# Fitting a nanobody to a thiol-disulfide oxidoreductase

An aspartate in a loop just past a helix marks this site on a thiol-disulfide oxidoreductase from unclassified Bdellovibrionales, placing a negative charge beside exposed backbone groups. Every complex described here was modeled, and every binding outcome is a prediction rather than a measurement.

Target: MDKLTILYDGKCFMCENRVRHFLKLDKANVLTGQDYTQAEFDVSVYHLKMSDVDKYMHSIDSQGNVYQGIDTFIEIFKRIPKYKTLSRLLKLPLIKTIAQGFYHILAVYIRPRLPKRNCSKNVCQ

Starting nanobody: QVQLQESGGGLVQAGGSLRLSCAASGSVSSIIVMGWYRQAPGKQREFVAISADLVNYYAGSVKGRFTISRDNAKNTVYLQMNSLEPEDTAVYYCNVIIKMDNYWGQGTQVTVSA

A model of the two together, with the target as the first chain:
């Protein structure tokens, strides 16, 4: 399995913990997490907009292909034996469409309204 | 326990070249992302270049002049800096990501004289 870099929100405790969980299960050491909220880092180097990266979780493989939303989770799950069956199910058109709908609702309407730990010194409360 | 050893900095005239090296040692497993950042006097630390396995990314200000490379057998990342300008004067820091943990070197001074 080729390597995958996950762009995650280090100011969001839940987001950070979710990625940490995946990395604990990554026995092949092919996953890494990049905190895109670091002041020195600029997502535009990956030809991405901050507004998109904040909306949906993104990942980048070793070839430079960019994945977002459910496709990021499919790519993560493919690399983790425990989740491999789930990745196969998520590729089925009906299941993927339903999961995309739930993910969109969570990402756009629910998650921005959840409390965050000090996700950014300038924006969290 | 991860240790980063940077080398290759120094004083050079404008238009010159330098090659920075950073070797990672200790409890290293699989290092996927390695990179270089810099901090000029009175400024914030800024991104210079990242090597994300097979694909490399550069800040716009250094694109075409700087080349990042790596030797995975030695866990070492390099920054070839050509056509150096006085604006490139800064402390250059190595950065390595292991899983989700960022490790930083002590920094190496690069000074470009007019």
């Amino acid at each position: 399995m080729d390597k995958l870099t996950i762009l995650y929100d280090g100011k969001c405790f839940m987001c950070e913990n979710r990625v940490r969980h995946f990395l604990k299960l990554d026995k092949a050491n092919v996953l890494t997490g990049q905190d895109y909220t670091q002041a020195e880092f600029d997502v535009s180097v990956y030809h991405l907009k901050m507004s998109d990266v904040d909306k949906y979780m993104h990942s980048i493989d070793s070839q430079g292909n960019v994945y977002q939303g459910i496709d990021t989770f499919i790519e993560i799950f493919k690399r983790i034996p425990k989740y491999k069956t789930l990745s196969r199910l998520l590729k089925l058109p009906l299941i993927k469409t339903i999961a995309q709908g739930f993910y969109h609702i969570l990402a756009v309407y629910i998650r921005p309204r959840l409390p965050k730990r000090n996700c950014s010194k300038n924006v969290c409360q | 326990q991860v240790q980063l050893q940077e080398s290759g900095g120094g004083l050079v005239q404008a238009g010159g070249s330098l090659r920075l090296s950073c070797a990672a040692s200790g409890s290293v497993s699989s290092i996927i992302v390695m990179g270089w950042y810099r901090q000029a006097p009175g400024k914030q630390r800024e991104f210079v270049a990242i090597s994300a396995d097979l694909v490399n990314y550069y800040a716009g200000s250094v694109k075409g002049r700087f080349t990042i490379s790596r030797d995975n057998a030695k866990n070492t990342v390099y920054l070839q800096m050509n056509s150096l300008e006085p604006e490139d004067t800064a402390v250059y820091y190595c950065n390595v990501i292991i899983k989700m943990d960022n490790y930083w070197g002590q920094g190496t001074q690069v000074t470009v004289s007019a």

Numbering runs sequentially along each chain, with no antibody scheme. At the start, the binder's CDR3 loop lay against that aspartate, Asp26, and the neighboring helix. CDR1 met the target around Val30, CDR2 reached toward Tyr46 and Ser62, and the framework touched target Glu40 and Val45. Each design was compared with the baseline, the best design up to that point.

## 1. K99L

Binder Lys99, in CDR3, formed a salt bridge with target Asp26 and hydrogen bonds to Asn29 and the backbone of Leu23 and Asp26. With leucine there, the design ranked far worse. No reliable pose emerged, plausibly because a hydrocarbon side chain cannot replace the bonds of a charged amino group.

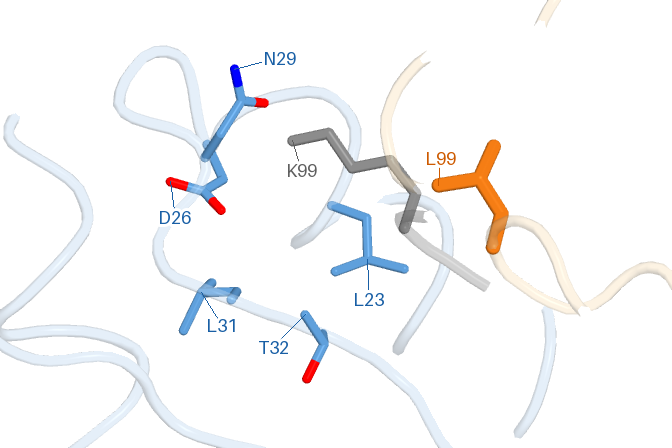
K99L, with the old side chain in gray, the new one in orange, and target residues including Leu23, Asp26 and Asn29 in blue. Dashes in these pictures mark polar contacts in a single prediction; some don't hold up in repeat predictions, and the text doesn't count them.

## 2. K99T

Threonine replaced the same lysine facing target Asp26 and Asn29. The substitution was predicted to destabilize the complex greatly, and the binder could not be placed with confidence. Though polar, threonine probably lacked the necessary reach and charge.

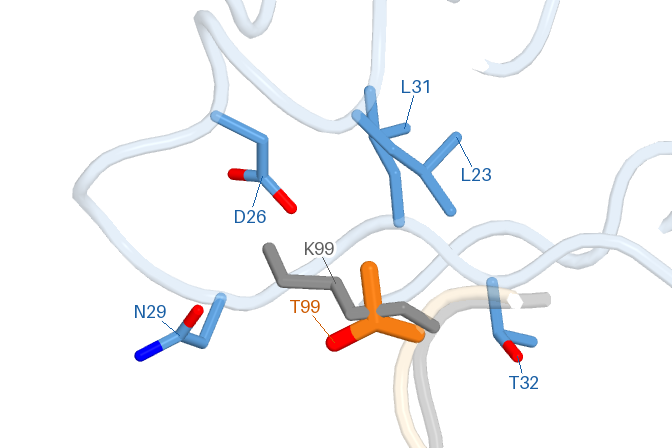
K99T laid onto the earlier design's pose, beside target Leu23, Asp26 and Asn29.

## 3. Y57P

Tyr57 in CDR2, which rested against target Tyr46, became proline. This design ranked worse. Pro57 touched target Val45 and Tyr46, but contacts shifted elsewhere: binder Leu54 gained a backbone hydrogen bond with target Ser62, while binder Val55 lost target Gln63. Losing the aromatic ring or constraining the backbone may explain the cost.

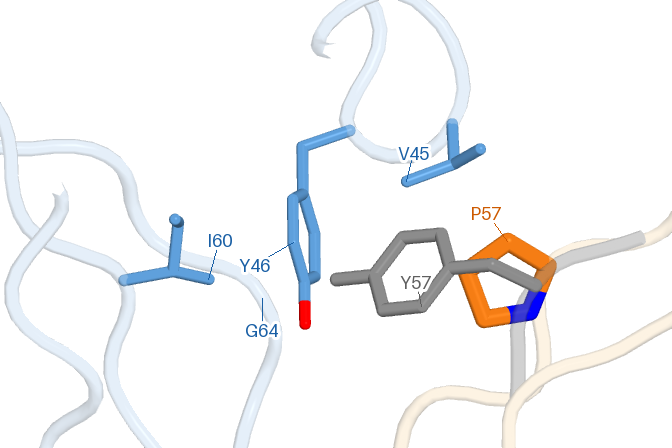
Y57P with target Val45, Tyr46, Ile60 and Gly64.

## 4. L54S

Serine replaced Leu54, a CDR2 residue lying against target Ser62. The design ranked better and became the baseline. Ser54 only grazed that serine, while binder Val33 gained contact with target Thr5. A small polar residue may suit this polar loop better than leucine, though the contacts give no clear explanation.

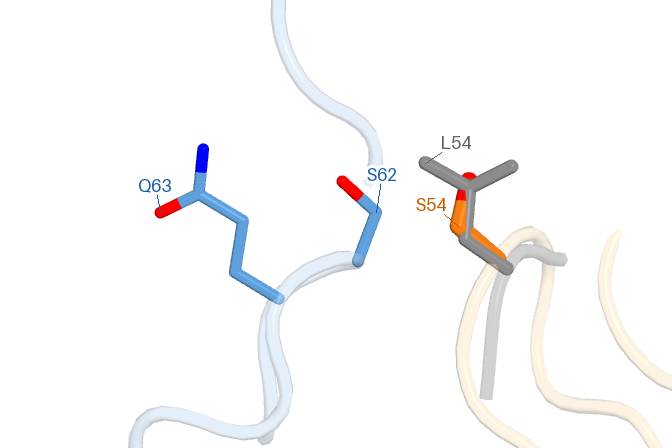
L54S beside target Ser62 and Gln63.

## 5. K99I

Isoleucine took the place of binder Lys99, which still hydrogen-bonded to target Leu23, Asp26 and Asn29. The design ranked far worse and yielded no dependable pose. Like leucine, isoleucine has no side-chain donor, so it presumably left those polar groups without a partner.

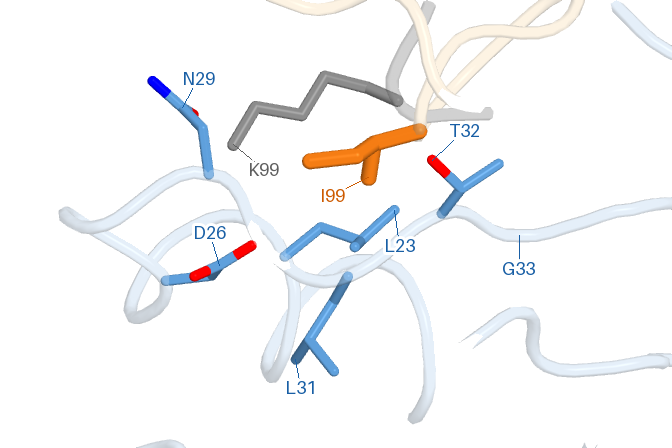
K99I laid onto the earlier design's pose, near target Leu23, Asp26 and Asn29.

## 6. I32Y

Ile32 in CDR1, nestled among target Lys3, Val30, Leu31 and Thr32, became tyrosine. This was predicted to destabilize the complex. Tyr32 kept those neighbors and added a hydrogen bond to the backbone of target Asn29, but binder Val33 lost target Thr5. The larger ring may have displaced the loop enough to outweigh the added bond.

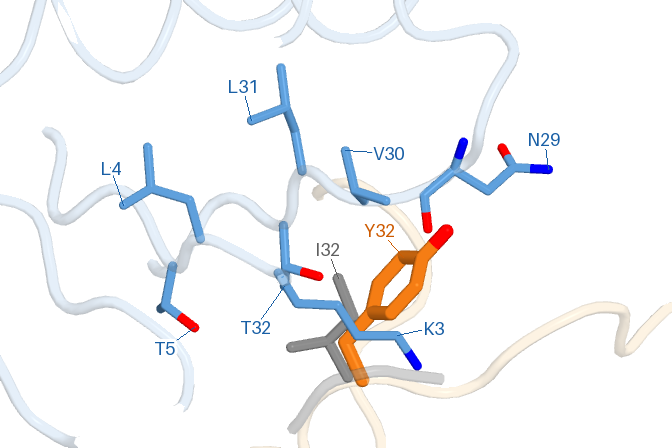
I32Y among target Lys3, Thr5, Asn29, Val30, Leu31 and Thr32.

## 7. M100T

Met100 in CDR3 lay against target Tyr8 and the helix residues Glu16, Val19, Arg20 and Leu23. Substituting threonine made the design rank far worse. Its pose was uncertain, but a short, branched, polar side chain probably could not fill the space that flexible methionine had occupied.

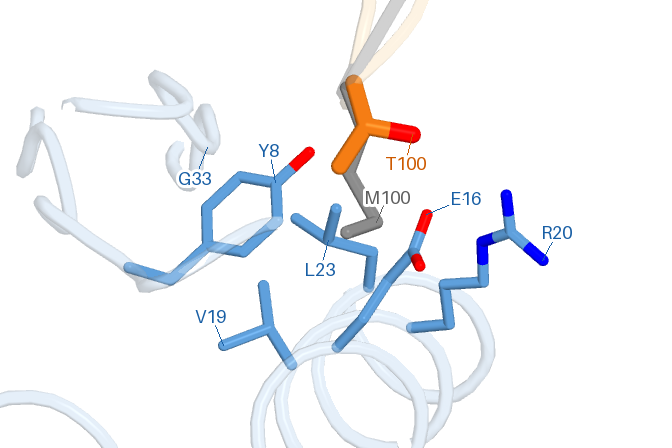
M100T with target Tyr8, Glu16, Val19, Arg20 and Leu23.

## 8. K99S

Binder Lys99, the partner of target Leu23, Asp26 and Asn29, was changed to serine. The design ranked worse. Ser99 made main-chain hydrogen bonds to target Thr32 and Gly33 but none of the lysine's side-chain contacts, suggesting that backbone pairing could not make up for them.

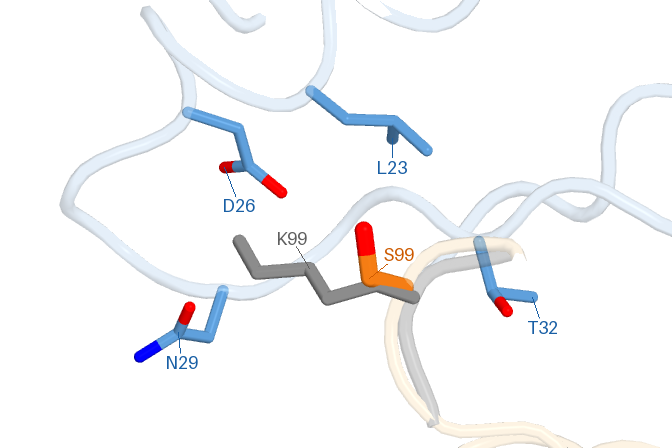
K99S near target Leu23, Asp26, Asn29 and Thr32.

## 9. I50T

Threonine replaced Ile50 in CDR2, which touched the ring of target Phe41. The substitution was predicted to destabilize the complex. Thr50 lost that contact and merely brushed target Tyr46, and binder Val33 parted from target Thr5. This aromatic patch likely prefers a larger, nonpolar partner.

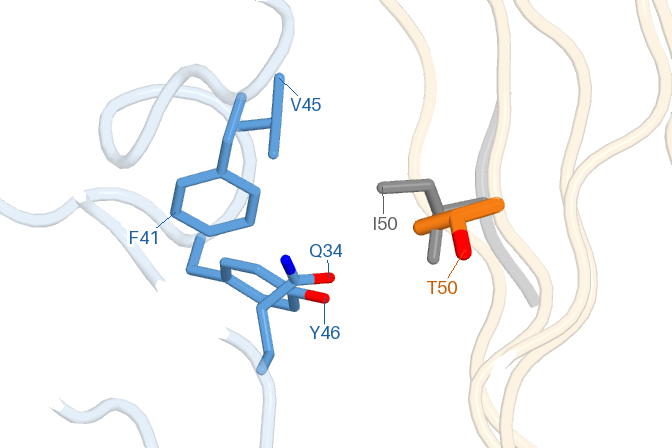
I50T with target Gln34, Phe41, Val45 and Tyr46.

## 10. V55D

Val55 in CDR2 leaned on target Gln63. With aspartate in its place, the design ranked far worse. Asp55 only skimmed target Ser62, Gln63 and Gly64, and binder Val33 and Trp104 lost their respective contacts with target Thr5 and Glu40. Burying a carboxylate without a positive partner is costly, which may have loosened the fit.

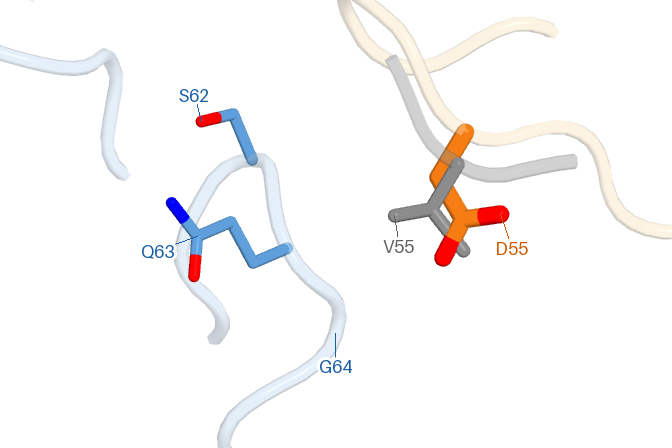
V55D beside target Ser62, Gln63 and Gly64.

## 11. N102Q

Asn102 in CDR3, hydrogen-bonded to target Gln38, was lengthened to glutamine. The design ranked about the same, so the baseline stood. Gln102 lost the bond and scarcely reached its former partner, implying that the bond contributed little.

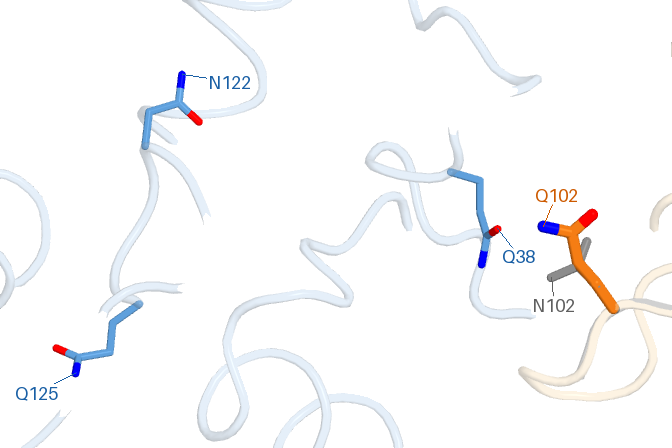
N102Q with target Gln38, Asn122 and Gln125.

## 12. K99L

Leucine again replaced binder Lys99 opposite target Leu23, Asp26 and Asn29, this time alongside L54S. It was predicted to destabilize the complex severely. Leu99 made only main-chain hydrogen bonds, to target Thr32 and Gly33. Every replacement here lacked the amino group; serine perhaps cost less because it brought no branched bulk into a polar space.

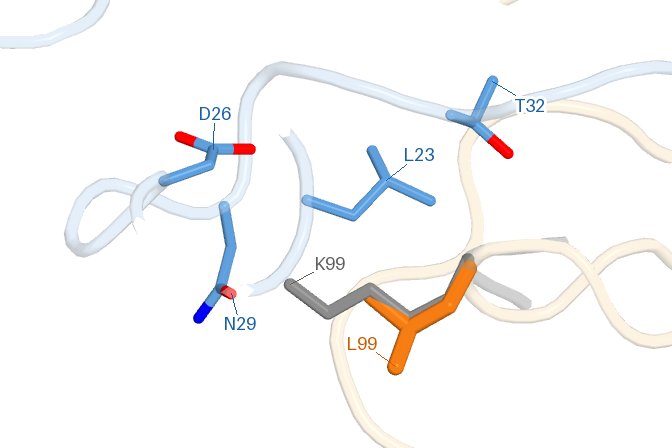
K99L near target Leu23, Asp26, Asn29 and Thr32.

## 13. A52L

Ala52 in CDR2, which had no consistent contact with the target, became leucine. The design ranked better and was carried forward as the baseline. Leu52 reached target Tyr46 and Ile60, apparently filling unused hydrophobic space. Binder Ile50 also settled against Tyr46, binder Val33 met target Thr32, and binder Val55 gained a backbone hydrogen bond with target Ser62.

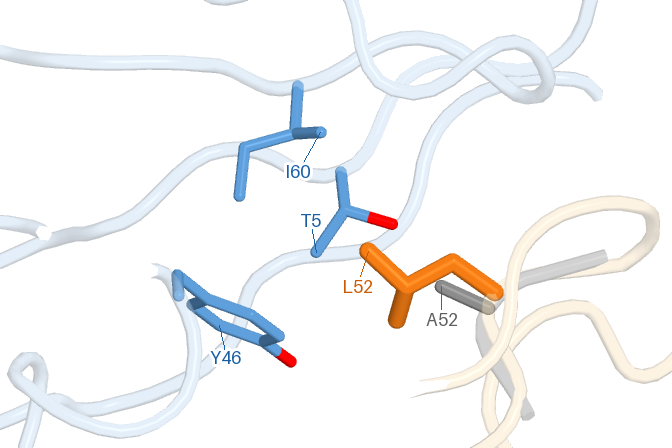
A52L with target Thr5, Tyr46 and Ile60.

## 14. S30D

Aspartate replaced Ser30 in CDR1, which by now lay only loosely against target Lys3 and Asn29. The ranking was essentially unchanged, and serine stayed. Asp30 was equally peripheral and formed no salt bridge with the lysine, probably remaining surrounded by water.

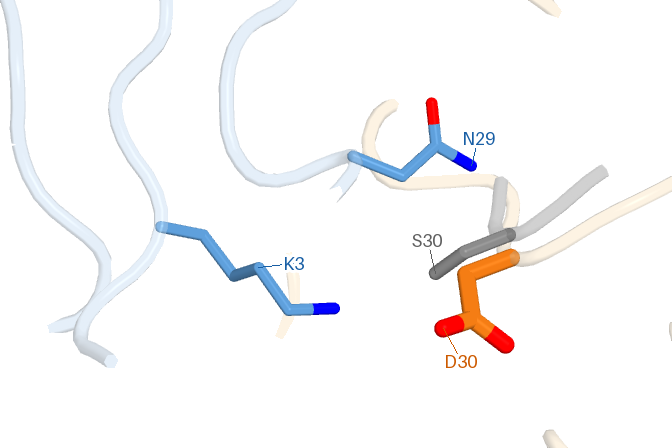
S30D beside target Lys3 and Asn29.

## 15. Y57R

Binder Tyr57, still against target Tyr46, was exchanged for arginine. This design ranked far worse. Arg57 touched target Val45 instead, while binder Ile50, Leu52 and Asp53 lost target Tyr46, Ile60 and Lys3, respectively. Together with the proline result, this suggested that the tyrosine ring helped seat CDR2.

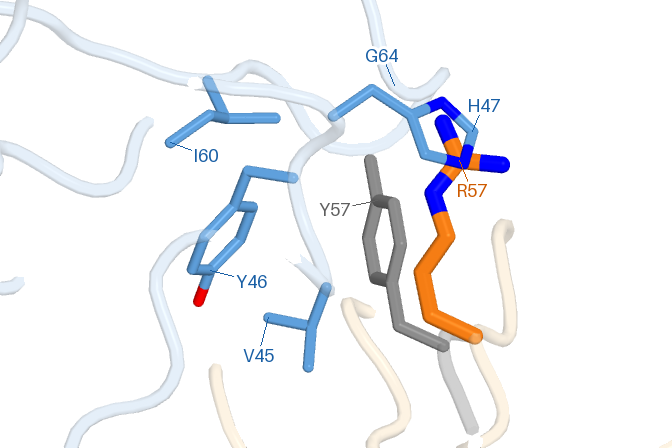
Y57R with target Val45, Tyr46, His47, Ile60 and Gly64.

## 16. S29N

Binder Ser29 in CDR1, in glancing contact with the target's Asn29, became asparagine. The substitution was predicted to leave stability about the same and was not kept. Contact remained marginal, as might be expected at the rim of an interface.

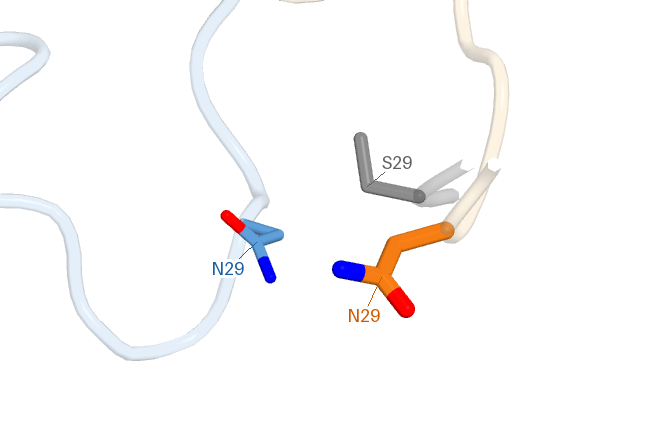
Binder S29N beside target Asn29.

## What the target wants from a binder

The best design, from design 13, combined L54S and A52L. It ranked far better than the starting nanobody, and its interface was predicted with confidence.

Final nanobody: QVQLQESGGGLVQAGGSLRLSCAASGSVSSIIVMGWYRQAPGKQREFVAISLDSVNYYAGSVKGRFTISRDNAKNTVYLQMNSLEPEDTAVYYCNVIIKMDNYWGQGTQVTVSA

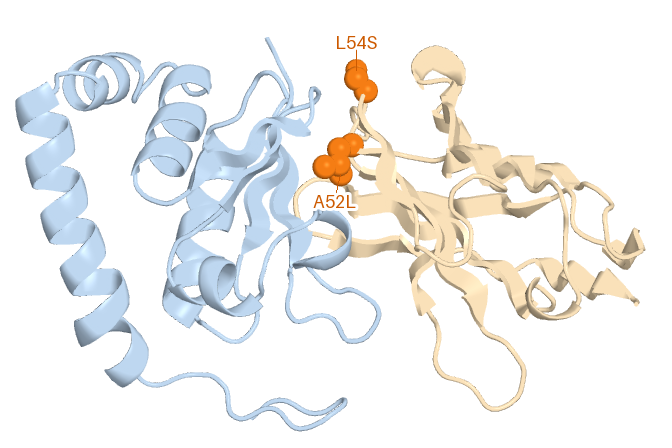
The final complex, with the target in pale blue, the binder in pale orange, and the side chains changed by A52L and L54S as orange spheres.

In CDR3, the predictions favored lysine at 99, long enough to carry a positive charge to target Asp26 and donate hydrogen bonds around it, and methionine at 100, lying between target Tyr8 and the helix. In CDR1, they preferred isoleucine to the bulkier tyrosine at 32.

In CDR2, they favored a hydrophobic cluster of Ile50, Leu52 and Tyr57 around target Tyr46, with a small serine at 54 and an uncharged valine at 55 along the target's Ser62 loop. Binder positions 29, 30 and 102 tolerated the polar substitutions tried, without benefit.

The predictions argued against replacing binder Lys99, putting a short polar side chain at 50 or 100, placing a negative charge at 55, or giving up the aromatic ring at 57.